The binder covers a patch of beta strands and neighbouring loops on large ribosomal subunit protein uL14c. Isoleucine, leucine, valine and methionine side chains share this surface with positively charged arginines and lysines.

Target sequence: MIQPQSFLNVADNTGARKLMCIRVLNSSRKQTASLGDIILGVVKEAIPNMSVKKSEIVRAVIIRTSKSTRRAKHGGMSIRFDENAAVLINKEGLPRGTRIFGPVARELRDKHFLKILSLASEVV

The starting design, a 74-residue minibinder: DEDEDEDDDNGGRPVRIYMNNGSFPVRSLREARRFLRQITSALRKPRIAYEADREFLEYDFEGETFTYVIVVEQ

This is the structural model for those sequences.
């Protein structure tokens, strides 16, 4: 789903706009990442003069994916979004920004990203 | 159109990038090298090595070491 070389939009107000995945974290065997997984990325586009700079390596959590994710608990229904999006986080898993744009996948609750959920306007 | 063959093909052989705990395929050797250069350009102290037909990249980030090895299979 999301793998090294994948591009993601950044859905927070850190100044980063786009990043490229370079590594999938928090999985010993995964070479792909889905909703609620943590990745390392290189910032490819950033707003000038903000806290996050172009060509910075950042930790991020995936909040939306364009490919379908199966939700076994809801009768096998699937969810997909119109983009791949991520939010920048620190080592502790807390968001680096103060605002999150757009809906956040419910899978982040299962992964205990509670602060991110509290900043989201909508959890789907 | 003076030359039919460009040098961006690995002879059709599979190319993979190996990491500490996994690997993923890449379309060509050129693409694999481009990927590693994009990482290297973002680092202050990358460790890069070339040996035989393999290219190695290693770096530290937030107390953890990450490795990548380009391999042209068989």
């Amino acid at each position: 789903m999301i793998q090294p070389q994948s591009f993601l939009n950044v859905a927070d107000n850190t100044g980063a706009r786009k990043l490229m995945c370079i590594r999938v974290l928090n999985s010993s065997r995964k070479q792909t990442a889905s909703l609620g997984d943590i990745i390392l990325g290189v910032v490819k586009e950033a707003i000038p003069n903000m806290s996050v700079k172009k060509s910075e390596i950042v930790r991020a959590v995936i909040i939306r994916t364009s490919k379908s994710t199966r939700r076994a608990k809801h009768g096998g229904m699937s969810i997909r979004f119109d983009e791949n999006a991520a939010v920048l986080i620190n080592k502790e898993g807390l968001p680096r920004g103060t605002r999150i744009f757009g809906p956040v996948a419910r899978e982040l609750r299962d992964k205990h990203f509670l602060k991110i959920l509290s900043l989201a306007s909508e959890v789907v | 159109d003076e030359d039919e063959d460009e040098d961006d093909d690995n002879g059709g052989r599979p190319v993979r990038i190996y990491m500490n705990n996994g690997s993923f395929p890449v379309r060509s050797l050129r693409e694999a090298r481009r990927f590693l250069r994009q990482i290297t350009s973002a680092l202050r102290k990358p460790r890069i090595a070339y040996e035989a037909d393999r290219e190695f990249l290693e770096y530290d980030f937030e107390g953890e070491t990450f490795t990548y090895v380009i391999v042209v299979e068989q």

All structures and binding outcomes here are computational predictions, not experimental measurements. Each variant is made from the current lead, initially the starting design, and compared with it. Mutations are always in the binder.

Q: What happens with leucine in place of Ser23, threonine in place of Phe35 and glutamate in place of Tyr68? Ser23 grazes target Gln31, while Phe35, on the helix, covers target Pro4, Gln5, Met20 and Ile22. Tyr68, on a strand, rests against target Arg23 and hydrogen-bonds to the backbone of target Ile22.

A: The variant ranks far worse, with no reliable bound arrangement. Losing two aromatic rings probably strips away packing, though no single mutation can be blamed.

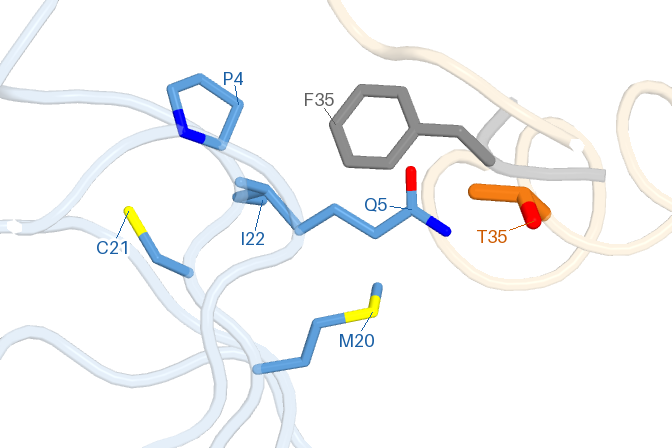
Threonine (orange) in place of Phe35 (gray), with target Pro4, Gln5, Met20 and Ile22 in blue. Dashes in these pictures mark polar contacts in a single prediction; the discussion ignores those that don't recur across predictions.

Q: How about serine in place of Met19, alanine in place of Phe61 and glutamine in place of Phe66? All sit on strands: Met19 meets target Arg23, Phe61 meets target Leu40 and Ile57, and Phe66 meets target Arg23, Leu25 and Leu40.

A: This is predicted to impair binding. The binder settles differently, with Ser19 brushing target Ser55 and Ile57, and neither Ala61 nor Gln66 holding a contact. The original hydrophobic side chains may together fix its position.

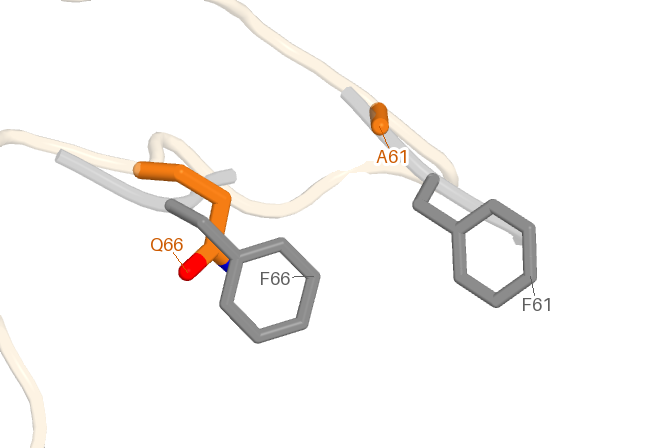
Glutamine in place of Phe66 and alanine in place of Phe61, with the old binder overlaid on the new pose.

Q: What comes of tyrosine in place of Phe24, valine in place of Ile39 and arginine in place of Tyr59? Phe24 leans on target Pro4, helix residue Ile39 meets target Ile22, and Tyr59 skims target Ile22 and Leu40.

A: The variant underperforms badly in silico and cannot be placed with confidence. One possible cause is the new positive charge beside hydrophobic residues on an already basic surface.

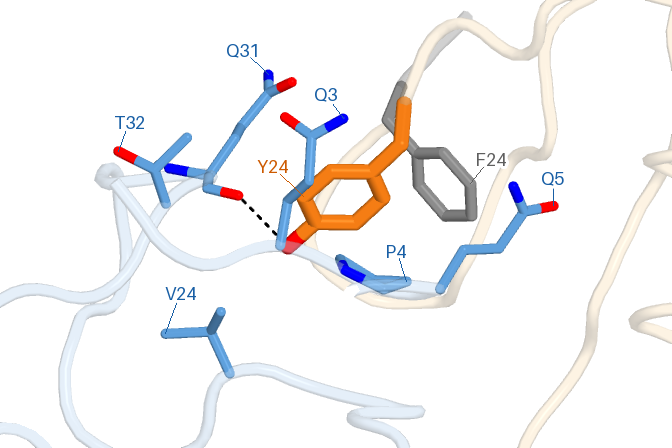
Tyrosine in place of Phe24, near target Pro4, Gln5, Val24 and Gln31.

Q: What does threonine in place of Glu62 do? This loop glutamate forms a salt bridge with target Arg59 and lies against target Lys91.

A: It is predicted to be strongly deleterious, and no dependable pose emerges. Threonine is short and uncharged, so the lost salt bridge is the likely cause.

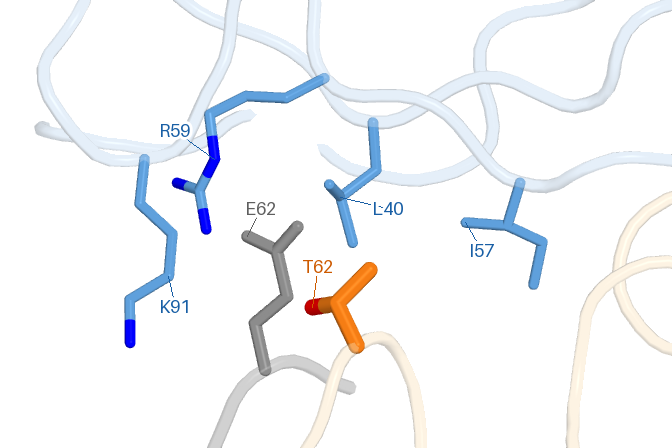
Threonine in place of Glu62, overlaid on the earlier pose near target Arg59 and Lys91.

Q: And phenylalanine in place of Tyr59, the strand residue that skims target Ile22 and Leu40?

A: The mutation is predicted to be neutral and is not kept. Phe59 rests on target Ile57, and the hydroxyl appears dispensable.

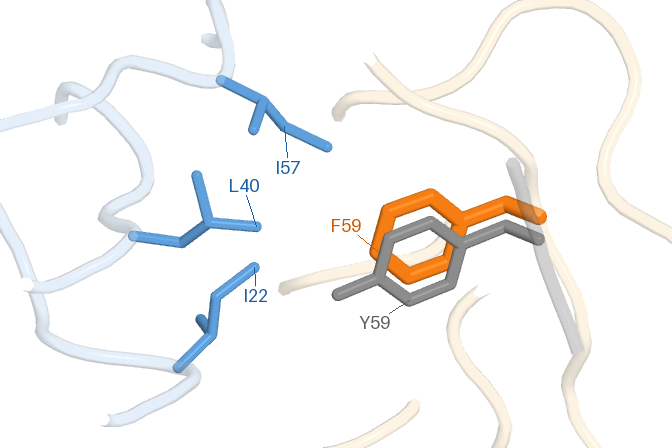
Phenylalanine in place of Tyr59, with target Ile22, Leu40 and Ile57.

Q: How does aspartate in place of Phe61 fare? The ring sits against target Leu40 and Ile57.

A: It ranks far worse, leaving the binding mode uncertain. A carboxylate is costly to pull out of water, and these hydrocarbon side chains presumably offer nothing in return.

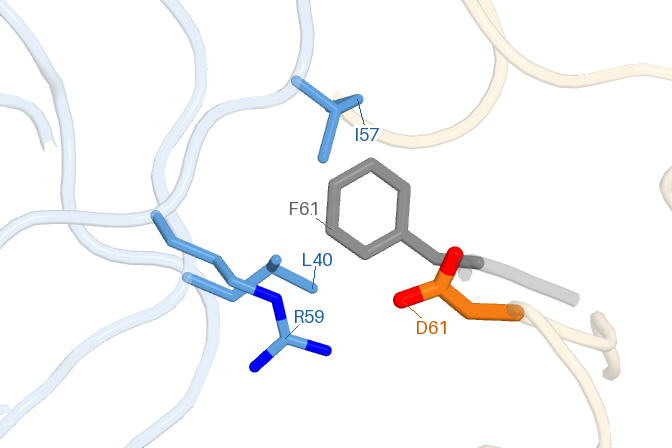
Aspartate in place of Phe61, with target Leu40, Ile57 and Arg59.

Q: What about arginine in place of Phe66, which lies across target Arg23, Leu25 and Leu40?

A: This is predicted to impair binding severely, and no convincing complex forms. Arginine probably suits the leucines poorly and repels target Arg23.

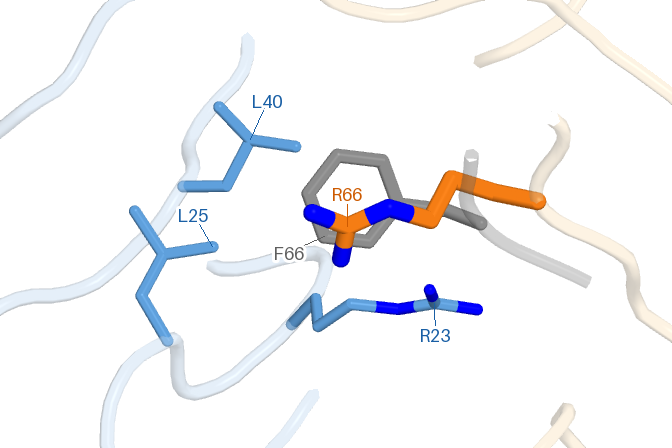
Arginine in place of Phe66, with target Arg23, Leu25 and Leu40.

Q: What follows from tryptophan in place of Asn20, tyrosine in place of Phe24 and valine in place of Phe35? Loop residue Asn20 hydrogen-bonds to target Arg23. Both rings touch target Pro4, and Phe35 also reaches target Gln5, Met20 and Ile22.

A: The combination ranks far worse and has no trustworthy pose. Valine may be too small to fill the space of Phe35, but the other mutations could matter as much.

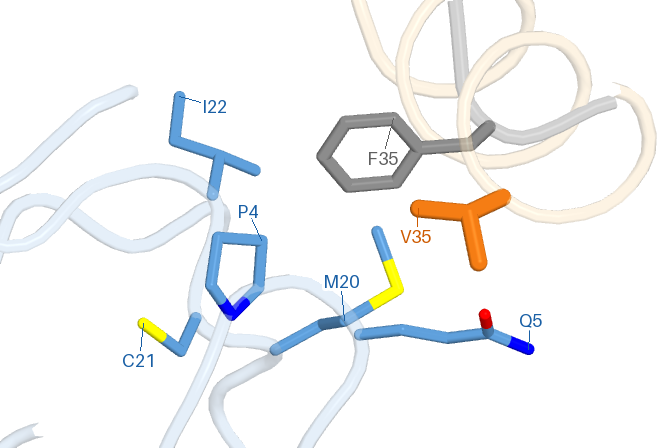
Valine in place of Phe35, with target Pro4, Gln5, Met20 and Ile22.

Q: What is the effect of glutamine in place of Glu31, a helix residue that brushes target Gln5?

A: The variant ranks about the same, so the current lead stays. Gln31 makes the same glancing contact, suggesting that charge matters little here.

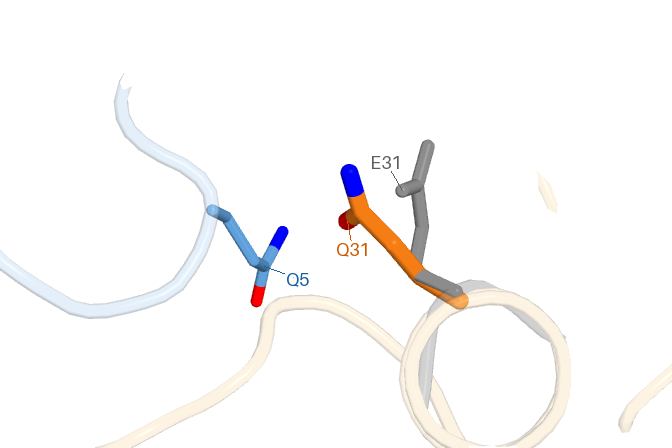
Glutamine in place of Glu31, beside target Gln5.

Q: How about aspartate in place of both Phe61 and Glu62, with leucine in place of Phe66? The rings cover target Arg23, Leu25, Leu40 and Ile57 between them, and Glu62 pairs with target Arg59.

A: The set is predicted to be strongly deleterious, with no clear placement on the target. Asp61 alone also ranks far worse and could account for this.

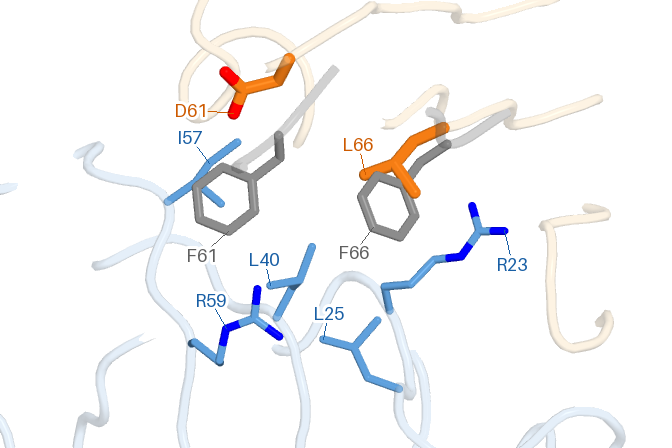
Leucine in place of Phe66 and aspartate in place of Phe61, overlaid on the earlier pose near target Arg23, Leu25, Leu40 and Ile57.

Q: What happens with proline in place of Gly22 and valine in place of both Phe61 and Tyr68? Gly22 has no lasting target contact, Phe61 meets target Leu40 and Ile57, and Tyr68 engages target Ile22 and Arg23.

A: The variant underperforms by a wide margin in silico, and its pose is unresolved. Valine lacks the reach of either ring, and proline may distort its strand.

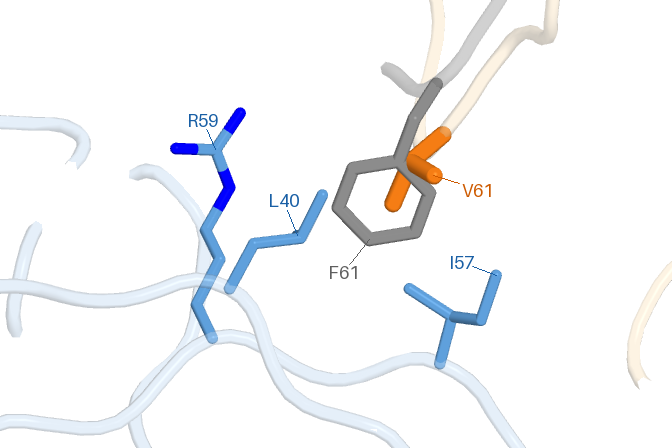
Valine in place of Phe61, with target Leu40, Ile57 and Arg59.

Q: What does alanine in place of Leu43 do? This residue, just past the helix, presses on target Ile57.

A: It is predicted to improve binding, and the variant becomes the current lead. Ala43 only grazes target Ile57, while binder Tyr59 now settles against that residue. The smaller side chain may make room for the ring.

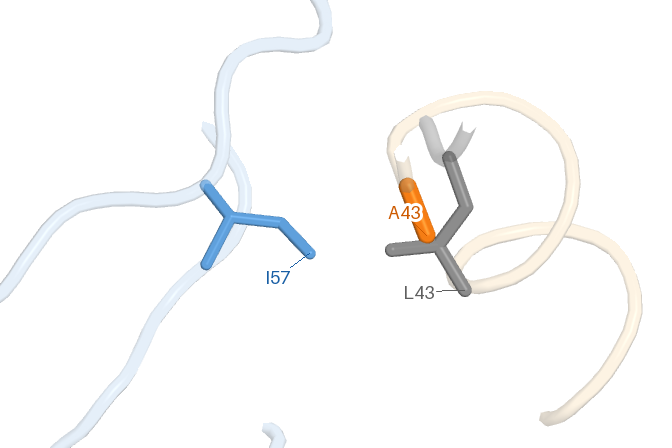
Alanine in place of Leu43, beside target Ile57.

Q: And serine in place of Pro46, a loop residue with no persistent target contact?

A: It ranks far worse. Ser46 holds no contact either, so the interface does not explain the result. Proline's rigidity may help shape the loop.

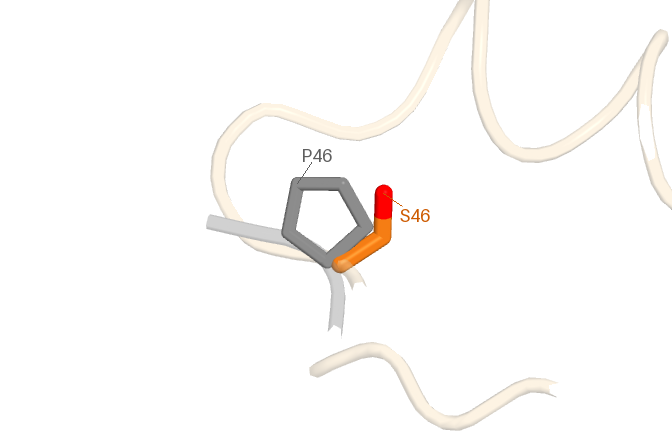
Serine in place of Pro46, with no target residue near enough to draw.

Q: What comes of glutamate in place of Ser23, leucine in place of Ala43 and aspartate in place of Glu62? Ser23 and Ala43 lightly touch target Gln31 and Ile57, respectively. Glu62 pairs with target Arg59, and both rests on target Lys91 and makes a backbone hydrogen bond to it.

A: This is predicted to impair binding greatly. Glu23 gains a backbone-to-backbone hydrogen bond with target Arg29, and Leu43 presses on target Ile57 again. Asp62 keeps both polar links but loses the packing against target Lys91. Undoing the alanine plausibly contributes, as may the shorter acid.

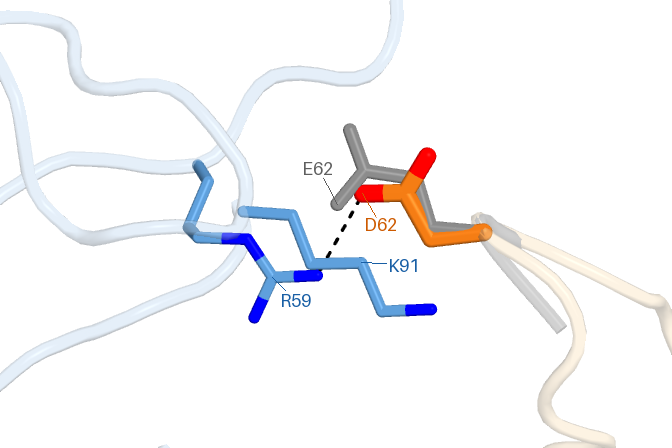
Aspartate in place of Glu62, with target Arg59 and Lys91.

Q: How does aspartate in place of Lys45 fare? This loop lysine has no regular partner on the target.

A: The charge reversal is predicted to be neutral and is not adopted. Binder Asn21 picks up a hydrogen bond to target Arg23, but Asp45 itself stays unengaged, which may be why its charge counts for little.

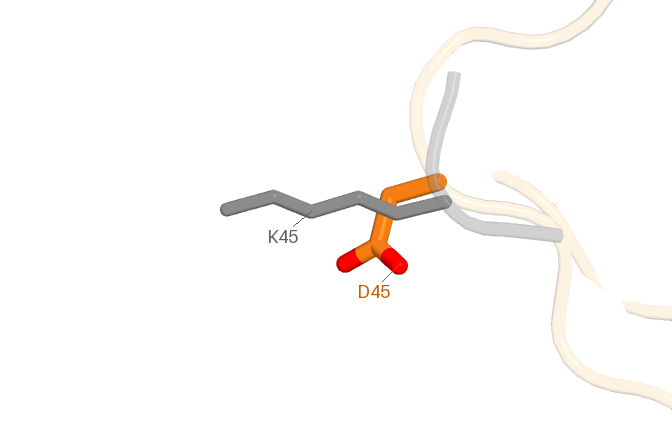
Aspartate in place of Lys45, with no target residue within drawing range.

Q: What about valine in place of Thr40, threonine in place of Phe61 and aspartate in place of Glu62? Helix residue Thr40 has no stable target contact. Phe61 covers target Leu40, Ile57 and Val58, and Glu62 engages target Arg59 and Lys91.

A: The variant ranks far worse, without a credible docked position. Shrinking two adjacent interface residues may weaken hydrophobic packing and charge pairing at once.

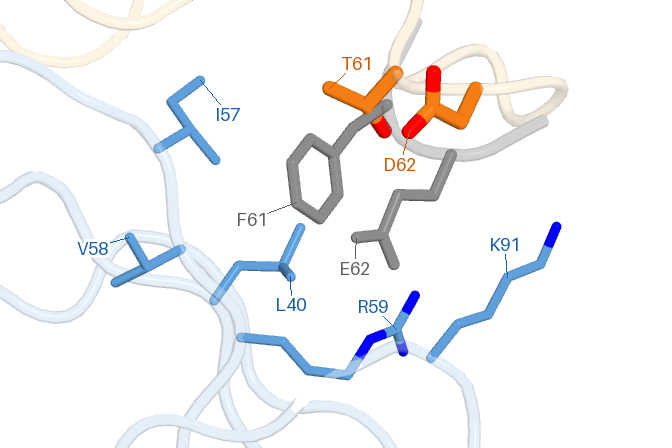
Threonine in place of Phe61 and aspartate in place of Glu62, overlaid on the earlier pose near target Leu40, Ile57, Arg59 and Lys91.

Q: What follows from tryptophan in place of both Gln38 and Phe61, with threonine in place of Tyr68? Gln38, on the helix, touches target Met20. Phe61 covers target Leu40, Ile57 and Val58, while Tyr68 engages target Ile22 and Arg23.

A: The trio underperforms heavily in silico, and its placement is uncertain. The tryptophans may crowd the interface, or the missing tyrosine may be responsible.

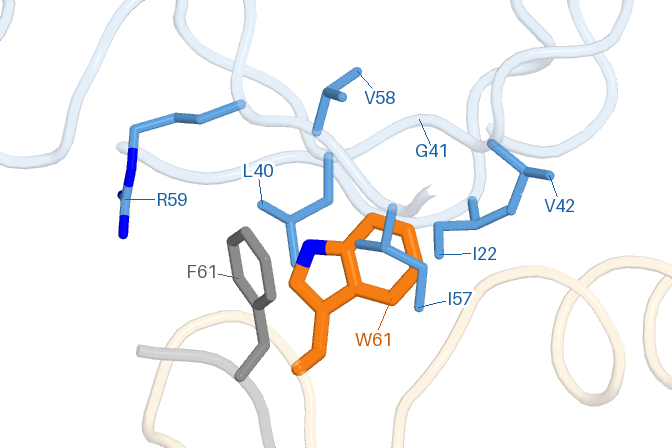
Tryptophan in place of Phe61, overlaid on the earlier pose near target Leu40, Val42, Ile57 and Val58.

Q: What happens with aspartate in place of both Asn20 and Lys45, plus phenylalanine in place of Tyr59? Asn20 hydrogen-bonds to target Arg23, Lys45 has no regular partner, and Tyr59 rests on target Ile57.

A: The combination is predicted to be beneficial and becomes the current lead. Asp20 forms a salt bridge with target Arg23, Phe59 stays on target Ile57, and Asp45 remains unengaged. Binder Asn21 gains a hydrogen bond to the backbone of target Val24, and binder Tyr68 gains one to target Arg23. The salt bridge is a plausible cause, since the other two mutations are predicted to be neutral singly in earlier variants, but Asp20 is never tested alone.

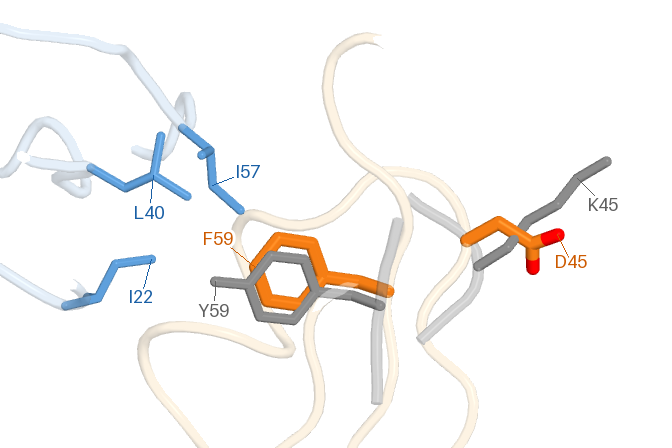
Phenylalanine in place of Tyr59 and aspartate in place of Lys45, with target Ile22, Leu40 and Ile57.

This variant is the best overall, carrying Asp20, Ala43, Asp45 and Phe59. It ranks far better than the starting design, and its interface is predicted with confidence.

Final sequence: DEDEDEDDDNGGRPVRIYMDNGSFPVRSLREARRFLRQITSAARDPRIAYEADREFLEFDFEGETFTYVIVVEQ

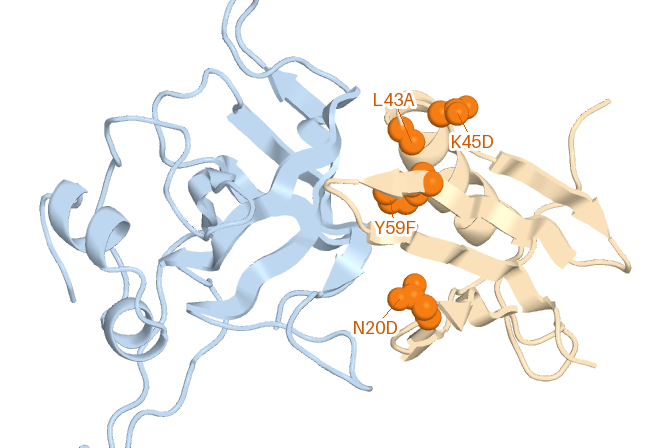
The final complex, with the target pale blue, the binder pale orange and the mutated side chains as orange spheres.

The predictions favor a binder that lays aromatic rings over the target's hydrophobic strands. The clearest cases are Phe61 on target Leu40, Ile57 and Val58, and Phe66 on target Arg23, Leu25 and Leu40. Binder Phe35 and Tyr68, both at target Ile22, also look worth keeping, although they are only changed alongside other residues. Near target Ile57, the preferred pairing is a small alanine at binder position 43 with a ring at position 59.

Around that core, the predictions favor acids that reach the target's arginines: Glu62 for target Arg59 and, less certainly, Asp20 for target Arg23. They argue against putting a charge at binder position 61 or 66, removing the acid at 62, or giving up Pro46, which appears to matter even without a lasting contact with the target.